# A nanobody against ribosomal protein L29

The target was bacterial L29, a protein of the large (50S) ribosomal subunit. Its binding site combined a helical surface with an adjoining loop.

Target sequence: MTKKMTELTGAEVNKGVQASESGGTMITGAGIDFYKLLTIRQALQLQMVGMRMSSRLPQGTTLARRHLGLKGNKESLLRQVQELIDRIQAERAADAAERAADAD

Starting nanobody sequence: EVQLVESGGGLVQPGGSLRLSCTASGMIPSNNAMGWYRQAPGNQRELAATILSLGRTYYADSVKGRFTISRDKNTVYLQMNSLKPEDTAVYYCHLVAFPGLFQHRQYWGQGTQVTVSS

Backbone model:
């Protein structure tokens, strides 16, 4: 059983978002999971516009329920996803500040 | 504010290909989706394809496997392969921006005609 995406920490995400030797950004592990979380937020926001889709691709509500185990209507799901993102981003900032201080 | 400039339409035989492009200019919130809607005569405007700023794509069932949407910064491309007469429509570039969590603003291009005919 793998760790739930709702349990991601900012430090874990920072480890998964590293500069590569080729000069780009390497996204692995928890970094990929964080990008999935951001994508779910965008899918929820797009779904709330009311765009007519004939595609069978999962809707933002389906993604939030299936991948995050969240409950509620689309407005509640969007709010819950944003709260997760806000917590993780705050933890990422604190982690980055600690690493910068350690390097000095 | 946001302006969309489209190009790439035209006349093509069934089975042919076209590539549409659209560039967005102005102050564009980083959280957005860009894509293409199309409208055939007598029909409602419908989504053909869209791509979120983080890269997730959506396609109408009628074009899936034949159309490919891609994006480079504020320019979106629609590669249309295996074109059919029923793809004949005016194709409108579309951008929806999300400046706040529950807020959105939509923008439309002028449209470019795609005609698939023998």
């Amino acid at each position: 059983m793998t760790k739930k995406m709702t349990e991601l920490t900012g430090a874990e995400v920072n480890k998964g978002v590293q500069a590569s030797e080729s000069g780009g950004t390497m996204i692995t592990g928890a970094g990929i999971d964080f990008y999935k979380l951001l994508t779910i937020r965008q899918a929820l926001q797009l779904q709330m516009v009311g765009m007519r889709m004939s595609s069978r691709l999962p809707q933002g509500t389906t993604l939030a329920r299936r991948h995050l185990g969240l409950k509620g209507n689309k407005e509640s799901l969007l709010r819950q996803v944003q709260e997760l993102i806000d917590r993780i981003q705050a933890e990422r900032a604190a982690d980055a500040a600690e690493r910068a201080a350690d390097a000095d | 504010e946001v302006q969309l400039v489209e190009s790439g339409g035209g006349l093509v035989q069934p089975g042919g290909s076209l590539r549409l492009s659209c560039t967005a200019s102005g102050m564009i919130p980083s959280n957005n989706a860009m894509g293409w809607y199309r409208q055939a005569p007598g029909n409602q405007r419908e989504l053909a394809a869209t791509i979120l700023s983080l890269g997730r794509t959506y396609y109408a069932d009628s074009v899936k496997g034949r159309f490919t949407i891609s994006r480079d910064k504020n320019t979106v491309y629609l590669q249309m392969n295996s074109l059919k007469p029923e793809d004949t429509a005016v194709y409108y570039c579309h951008l929806v921006a999300f400046p706040g969590l529950f807020q959105h603003r939509q923008y439309w291009g002028q449209g470019t005609q795609v005609t698939v005919s023998s």

All structures and effects on binding were computed, and none was tested by experiment. Numbering runs sequentially along each chain rather than by an antibody scheme.

In the starting model, the nanobody's binding loops, CDR1, CDR2 and CDR3, gathered around the target helix bearing Gln42. In CDR1, Asn31 hydrogen-bonded to target Gln42 and Gln45. CDR2 reached from that helix to the target loop containing Met53 and Leu57. In CDR3, Phe98 lay against target Gln45, Leu46 and Val49, while binder Leu101 and Phe102 extended to another helix around target Leu78. Each variant was made from, and compared with, the best design so far, called the baseline.

## CDR1, CDR2 and the helix around target Gln42

The first variant carried Ser53Ile, and the prediction was enhanced binding. In CDR2, the serine had hydrogen-bonded to target Gln42. Isoleucine bonded to that residue through its backbone and also packed against target Leu38, Thr39 and Gln42. Binder Asn32 gained a backbone bond to Gln42 as binder Leu54 lost its own. A branched, nonpolar side chain probably covered this helical surface better than a small hydroxyl group had. This variant became the baseline.

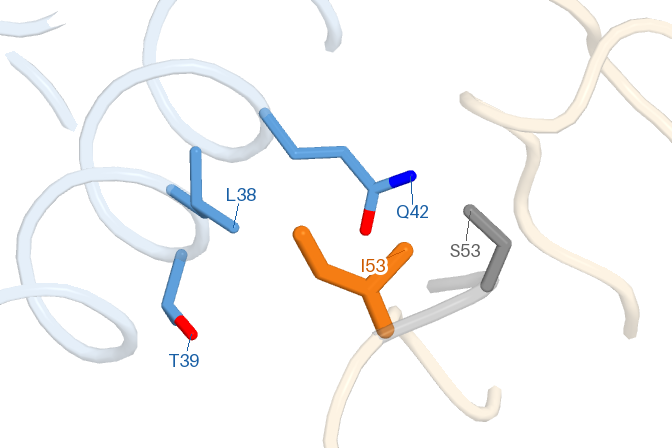
Ser53Ile beside target Leu38, Thr39 and Gln42, with the old side chain in gray, the new one in orange and target residues in blue. Only one of the repeated predictions is pictured each time, with dashes for its possible hydrogen bonds; the text counts only contacts that most of the models share.

For Leu52Phe + Ile53Ala, the computed verdict was a large loss. Binder Leu52 had rested on target Gln42 and Leu46, next to the patch covered by Ile53. No reliable binding arrangement emerged for the variant. The ring may have crowded the helix while alanine left it uncovered, but these effects could not be separated.

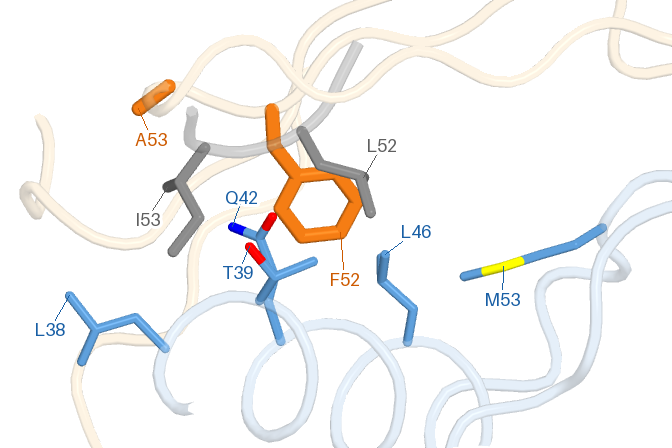
Leu52Phe + Ile53Ala laid onto the baseline pose, with target Leu38, Thr39, Gln42, Leu46 and Met53.

Where Asn31Glu + Tyr58Ser was introduced, predicted affinity slipped. Binder position 31 traded its hydrogen bonds to target Gln42 and Gln45 for a salt bridge with target Arg41. In CDR2, Ser58 still touched target Met53 but no longer reached Leu57. Even with another salt bridge, from binder Asp61 to target Arg56, charge pairing apparently did not repay the lost bonds and packing.

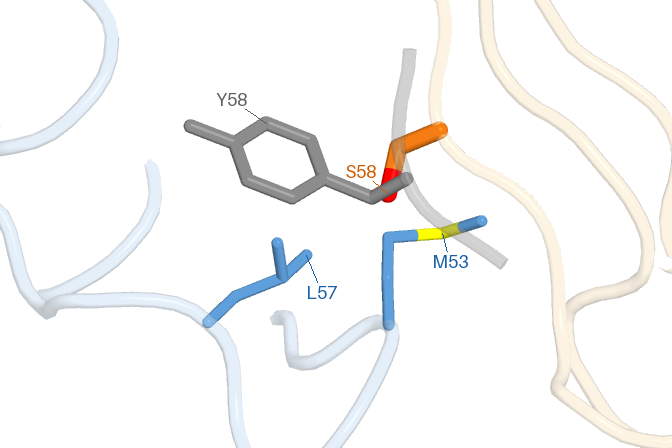
Tyr58Ser with target Met53 and Leu57.

Ile53Ser + Leu54Pro deserved a look because it severely impaired modelled binding. Binder Ile53 had covered the helix and Leu54 had leaned on target Tyr35, but the variant could not be placed with confidence. Restoring serine undid an earlier gain, and proline, with its constrained backbone and missing amide hydrogen, may also have distorted CDR2.

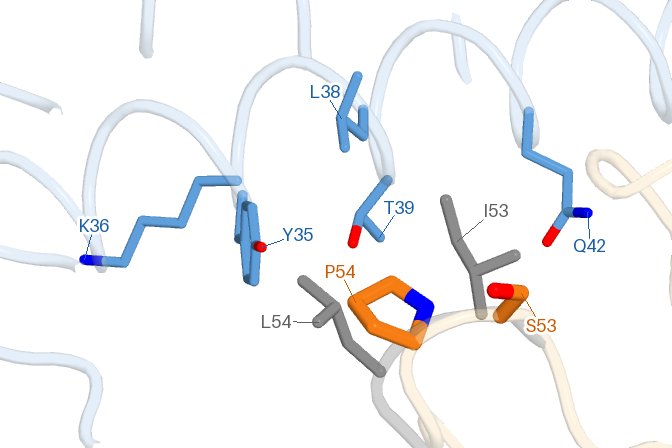
Ile53Ser + Leu54Pro superimposed on the baseline pose, near target Tyr35, Leu38, Thr39 and Gln42.

With Ile53Tyr + Phe98Leu, the nanobody was expected to bind far less tightly. The replacements affected both the CDR2 contact around target Thr39 and the CDR3 contact with target Gln45, Leu46 and Val49. Tyrosine may have been too bulky, or leucine too small, but there was no dependable complex in which to check either idea.

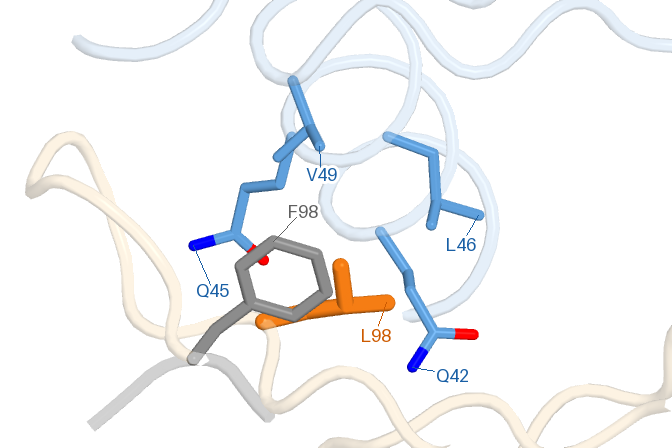
Phe98Leu laid onto the baseline pose, with target Gln42, Gln45, Leu46 and Val49.

Against the target, Leu54Ile made for a worse predicted binder. Leucine had packed on target Tyr35, and isoleucine reached Leu38 and Thr39 as well. Its neighbours paid for this: binder Asn31 lost its bond to target Gln42, binder Ile53 lost its packing there, and binder Leu52 left target Leu46. Branching closer to the backbone may have nudged the loop out of position.

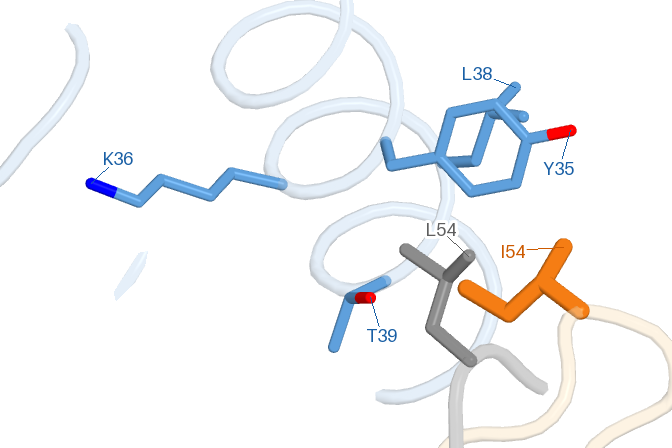
Leu54Ile among target Tyr35, Lys36, Leu38 and Thr39.

Next came Asn32Gly + Tyr58Phe, and the prediction was reduced binding. Binder position 32 lost its backbone bond to target Gln42, and the adjacent Asn31 lost its bonds to target Gln42 and Gln45. Binder Phe58 stayed on target Leu57 but left Met53. Glycine may have loosened CDR1, although the missing tyrosine hydroxyl could also have mattered.

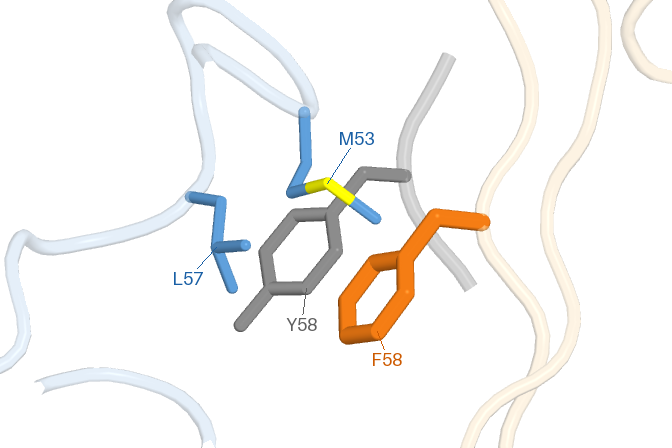
Tyr58Phe beside target Met53 and Leu57.

## CDR2 and the target loop around Met53

For Leu52Ala + Arg56Phe, the computed verdict was a gain. Binder Arg56 had only grazed target Thr39, whereas phenylalanine packed against Thr39, Met53, Ser54 and Leu57. The smaller binder Ala52 kept contact with target Gln42 but gave up Leu46. Backbone bonding also shifted, with binder Leu54 engaging target Tyr35 and Gln42 as binder Asn32 and Ile53 released Gln42. The ring plausibly suited the largely nonpolar surface between helix and loop, though neither replacement was tested alone. Both entered the baseline.

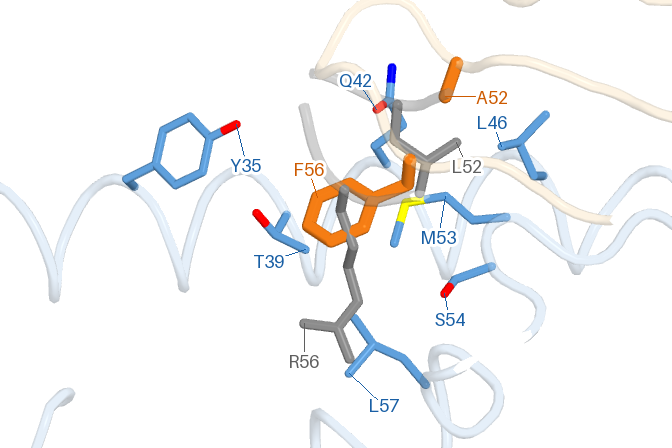
Leu52Ala + Arg56Phe with target Thr39, Gln42, Leu46, Met53, Ser54 and Leu57.

Where Phe56Trp + His104Arg was made, modelled affinity fell. Tryptophan touched the same target residues as phenylalanine, and arginine in CDR3 lay on target Val49 as histidine had. The larger side chains thus found no new partners, while binder Leu54 lost its backbone bond to target Gln42. Either replacement could have been responsible.

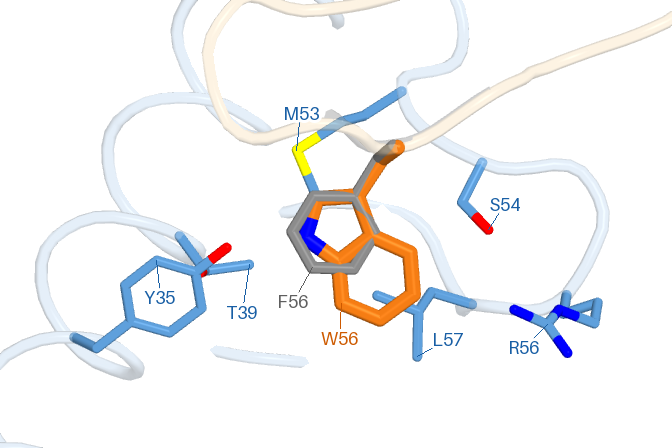
Phe56Trp with target Thr39, Met53, Ser54, Arg56 and Leu57.

Phe56Lys merited attention because it greatly impaired predicted binding. Without the ring that had lain against target Thr39, Met53, Ser54 and Leu57, no convincing pose was found. A flexible, charged side chain was probably a poor match for methionine and leucine, which agreed with the marginal contact made by the original arginine.

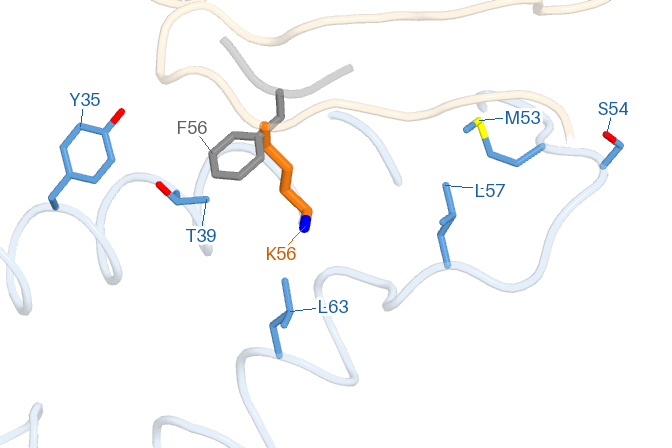
Phe56Lys near target Tyr35, Thr39, Met53, Ser54, Leu57 and Leu63.

## CDR1, CDR3 and the edges of the site

With Asn32Tyr + Gln106Leu, the nanobody was expected to bind less tightly. Tyrosine merely brushed target Gln42, as asparagine did in this baseline, and leucine in CDR3 lost the glutamine's faint contact with target Val49. Binder Ala52 and Leu54 also lost their hold on target Gln42, suggesting an indirect disturbance of CDR2.

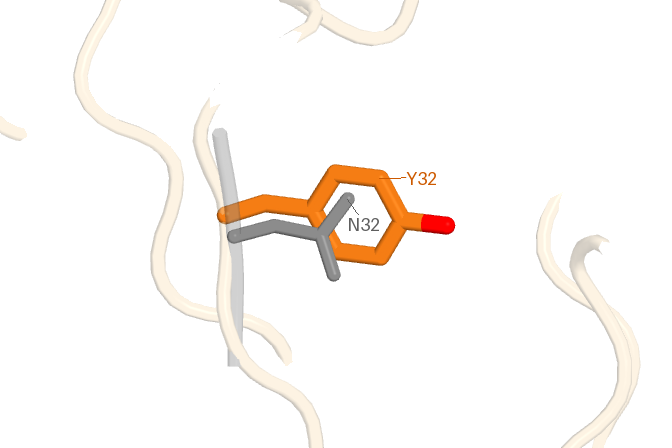
Asn32Tyr, with no target residue close enough to be drawn.

Gln106Leu alone made for a poorer binder in the model. The glancing contact with target Val49 disappeared and the other contacts stayed as they were, so they explained little. This replacement was sufficient for a loss, which left the effect of Asn32Tyr in the preceding variant uncertain.

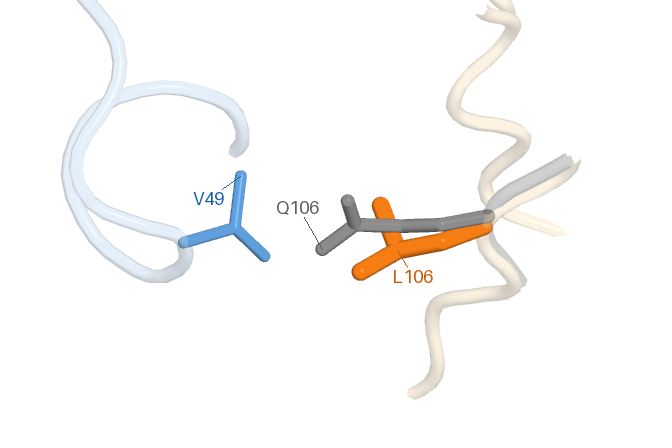
Gln106Leu with target Val49.

Another variant combined Phe98Gln + Leu101Tyr, and the prediction was sharply reduced binding. Binder Phe98 had covered target Gln45, Leu46 and Val49. Binder Leu101 had made a backbone bond to target Gln45 and packed on Leu78 and Gln82. The variant yielded no trustworthy pose. A polar amide may have served the first patch poorly, or tyrosine may have overfilled the second.

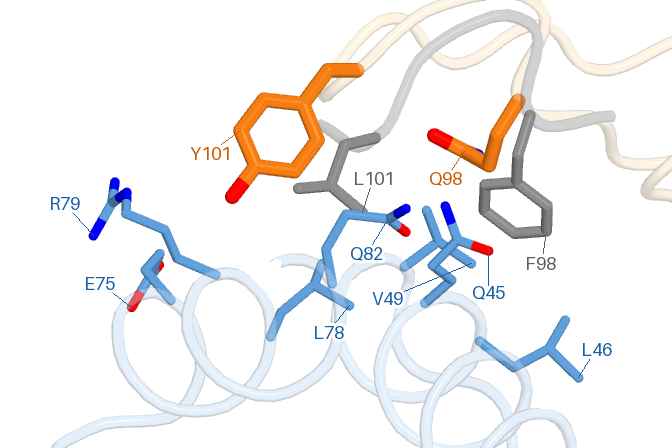
Phe98Gln + Leu101Tyr overlaid on the baseline pose, with target Gln45, Leu46, Val49, Leu78 and Gln82.

For Asn31Gly + Tyr58Phe, the computed verdict was roughly neutral. Glycine gave up the bond to target Gln45 but held Gln42 through its backbone. Binder Tyr58 by now lay against target Arg52, Ser54 and Ser55, and phenylalanine kept those contacts, suggesting that the ring supplied most of this packing. Gains and losses elsewhere in CDR2 may have balanced out. The baseline was retained.

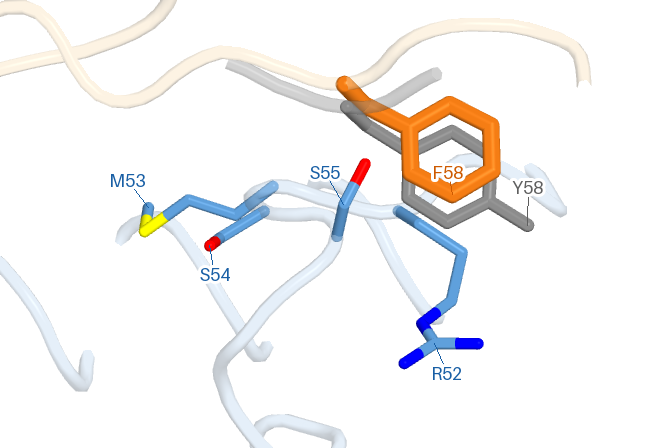
Tyr58Phe beside target Arg52, Met53, Ser54 and Ser55.

Where Ala97Gln was introduced, predicted affinity climbed. Neither side chain at this CDR3 position made lasting contact with the target. Elsewhere, binder Asn32 regained its backbone bond to target Gln42, and binder Ala52 moved from target Gln42 to Met53. Binder Ile53 took over target Leu38 from binder Leu54, which also lost its bond to target Tyr35. The benefit was presumably indirect, perhaps through loop shape, but the contacts did not establish a cause. Gln97 was carried forward.

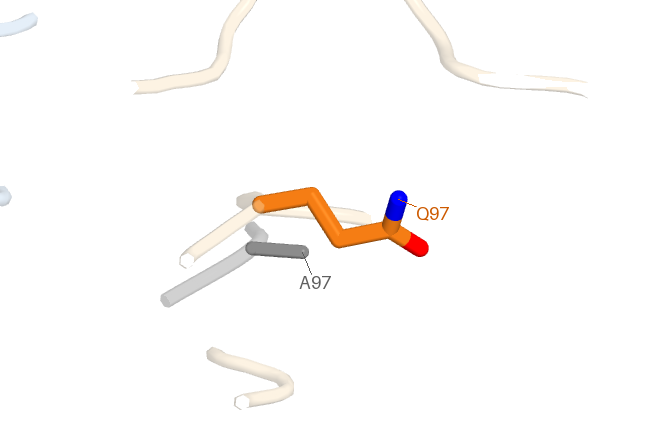
Ala97Gln, with no target residue near enough to appear.

Gln106Glu was instructive because it scarcely moved predicted binding. Neither residue held a steady target contact in this setting, and the baseline stayed as it was. Taken with the leucine result, this hinted that binder position 106 preferred a polar side chain, whether neutral or acidic.

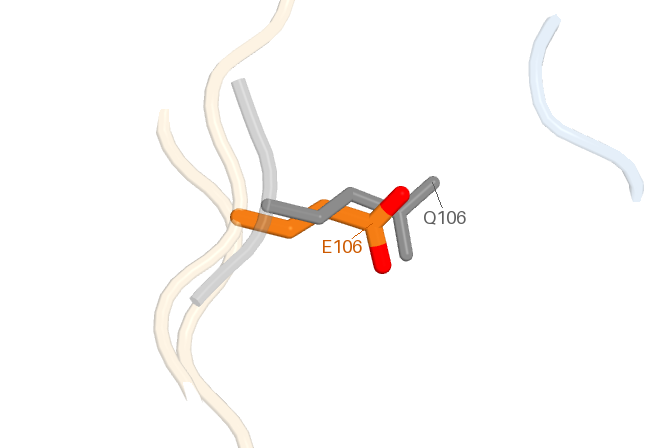
Gln106Glu, with no target residue within drawing range.

## The CDR2 backbone and target Ser55

With Ala52Leu + Thr57Pro, the nanobody was expected to bind less tightly. Binder Thr57 had formed a backbone-to-backbone hydrogen bond with target Ser55, which was lost with proline, possibly because proline restricted the backbone and could not donate such a bond. The pose shifted. Binder Leu52 packed on target Gln42, Ala43 and Leu46, but binder Phe56 left target Met53, Ser54 and Leu57. Added contact with the helix apparently did not compensate for releasing the loop.

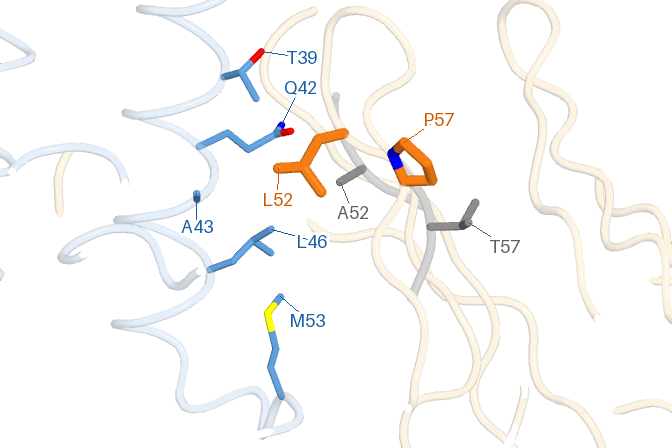
Ala52Leu + Thr57Pro with target Thr39, Gln42, Ala43, Leu46 and Met53.

Against the target, Ala52Leu + Phe56Pro made for a much worse predicted binder. The pose shifted again, and binder position 52 exchanged target Met53 for Gln42. Proline kept only a trace of the ring's contacts, at target Thr39. Binder Thr57 lost its bond to target Ser55, and binder Ile53 lost its packing on target Leu38 and Gln42. New contacts with target Met51 and Met53 did not offset this. Loss of the ring was a likely contributor, as with lysine, although backbone strain and the leucine may have added to it.

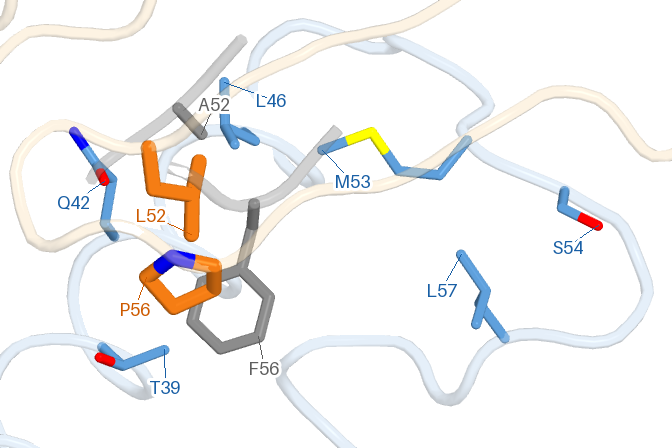
Ala52Leu + Phe56Pro with target Thr39, Gln42, Leu46, Met53, Ser54 and Leu57.

Then came Pro29Ile + Thr57Ser, and the prediction was enhanced binding. In CDR1, position 29 had no stable target contact before or after. Serine preserved the backbone bond to target Ser55, and binder Ile53 gained packing on target Thr39. Removing a proline or a branched side chain may have let the loops settle, but the small change in contacts did not show which mattered. Both replacements were kept.

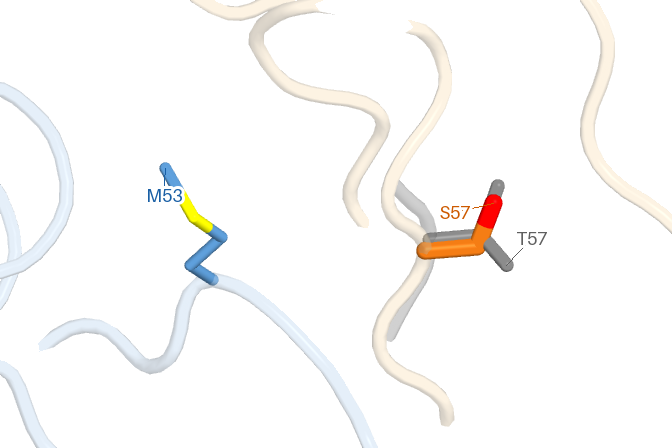
Thr57Ser near target Met53.

## The interface as a whole

The best design carried Pro29Ile + Leu52Ala + Ser53Ile + Arg56Phe + Thr57Ser + Ala97Gln. It was predicted to bind far better than the starting nanobody, and its interface was modelled with confidence.

Final sequence: EVQLVESGGGLVQPGGSLRLSCTASGMIISNNAMGWYRQAPGNQRELAATIAILGFSYYADSVKGRFTISRDKNTVYLQMNSLKPEDTAVYYCHLVQFPGLFQHRQYWGQGTQVTVSS

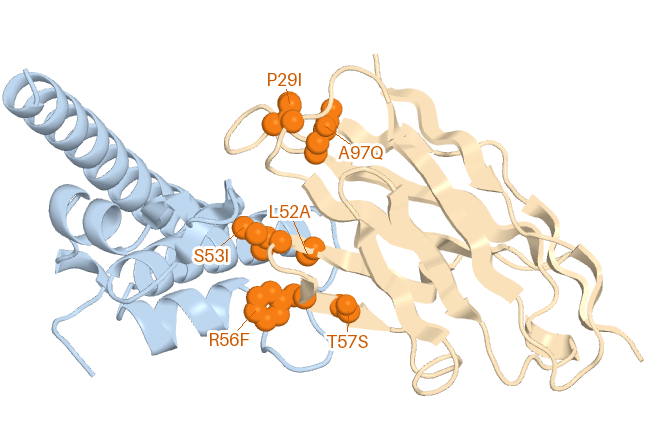
The final complex, with the target in pale blue, the binder in pale orange and side chains that differ from the start as orange spheres.

The predictions favored a binder that held the target's helix and loop together. In CDR2, that meant a branched nonpolar Ile53 on target Leu38, Thr39 and Gln42, leucine rather than isoleucine at 54 against target Tyr35, and a phenyl ring at 56 spanning target Thr39, Met53 and Leu57, accompanied by a small Ala52. The target loop was further held by a backbone bond from binder Ser57 to target Ser55 and by an aromatic ring at binder position 58.

Along the helices, the favored design kept the hydrogen bonds from CDR1 to target Gln42 and Gln45, although a variant with Gly31 was tolerated. It also kept the nonpolar CDR3 residues Phe98, Leu101 and Phe102, the last of which was never varied. Binder Gln97 helped without a steady contact of its own.

The models disfavored lysine at binder position 56 and leucine at 106. They also disfavored combinations that put proline at 54, 56 or 57, removed the ring at 98, or replaced Ile53 or Asn32, though individual blame there remained uncertain. New contacts alone did not ensure a predicted gain, since a replacement could also cost its neighbours theirs.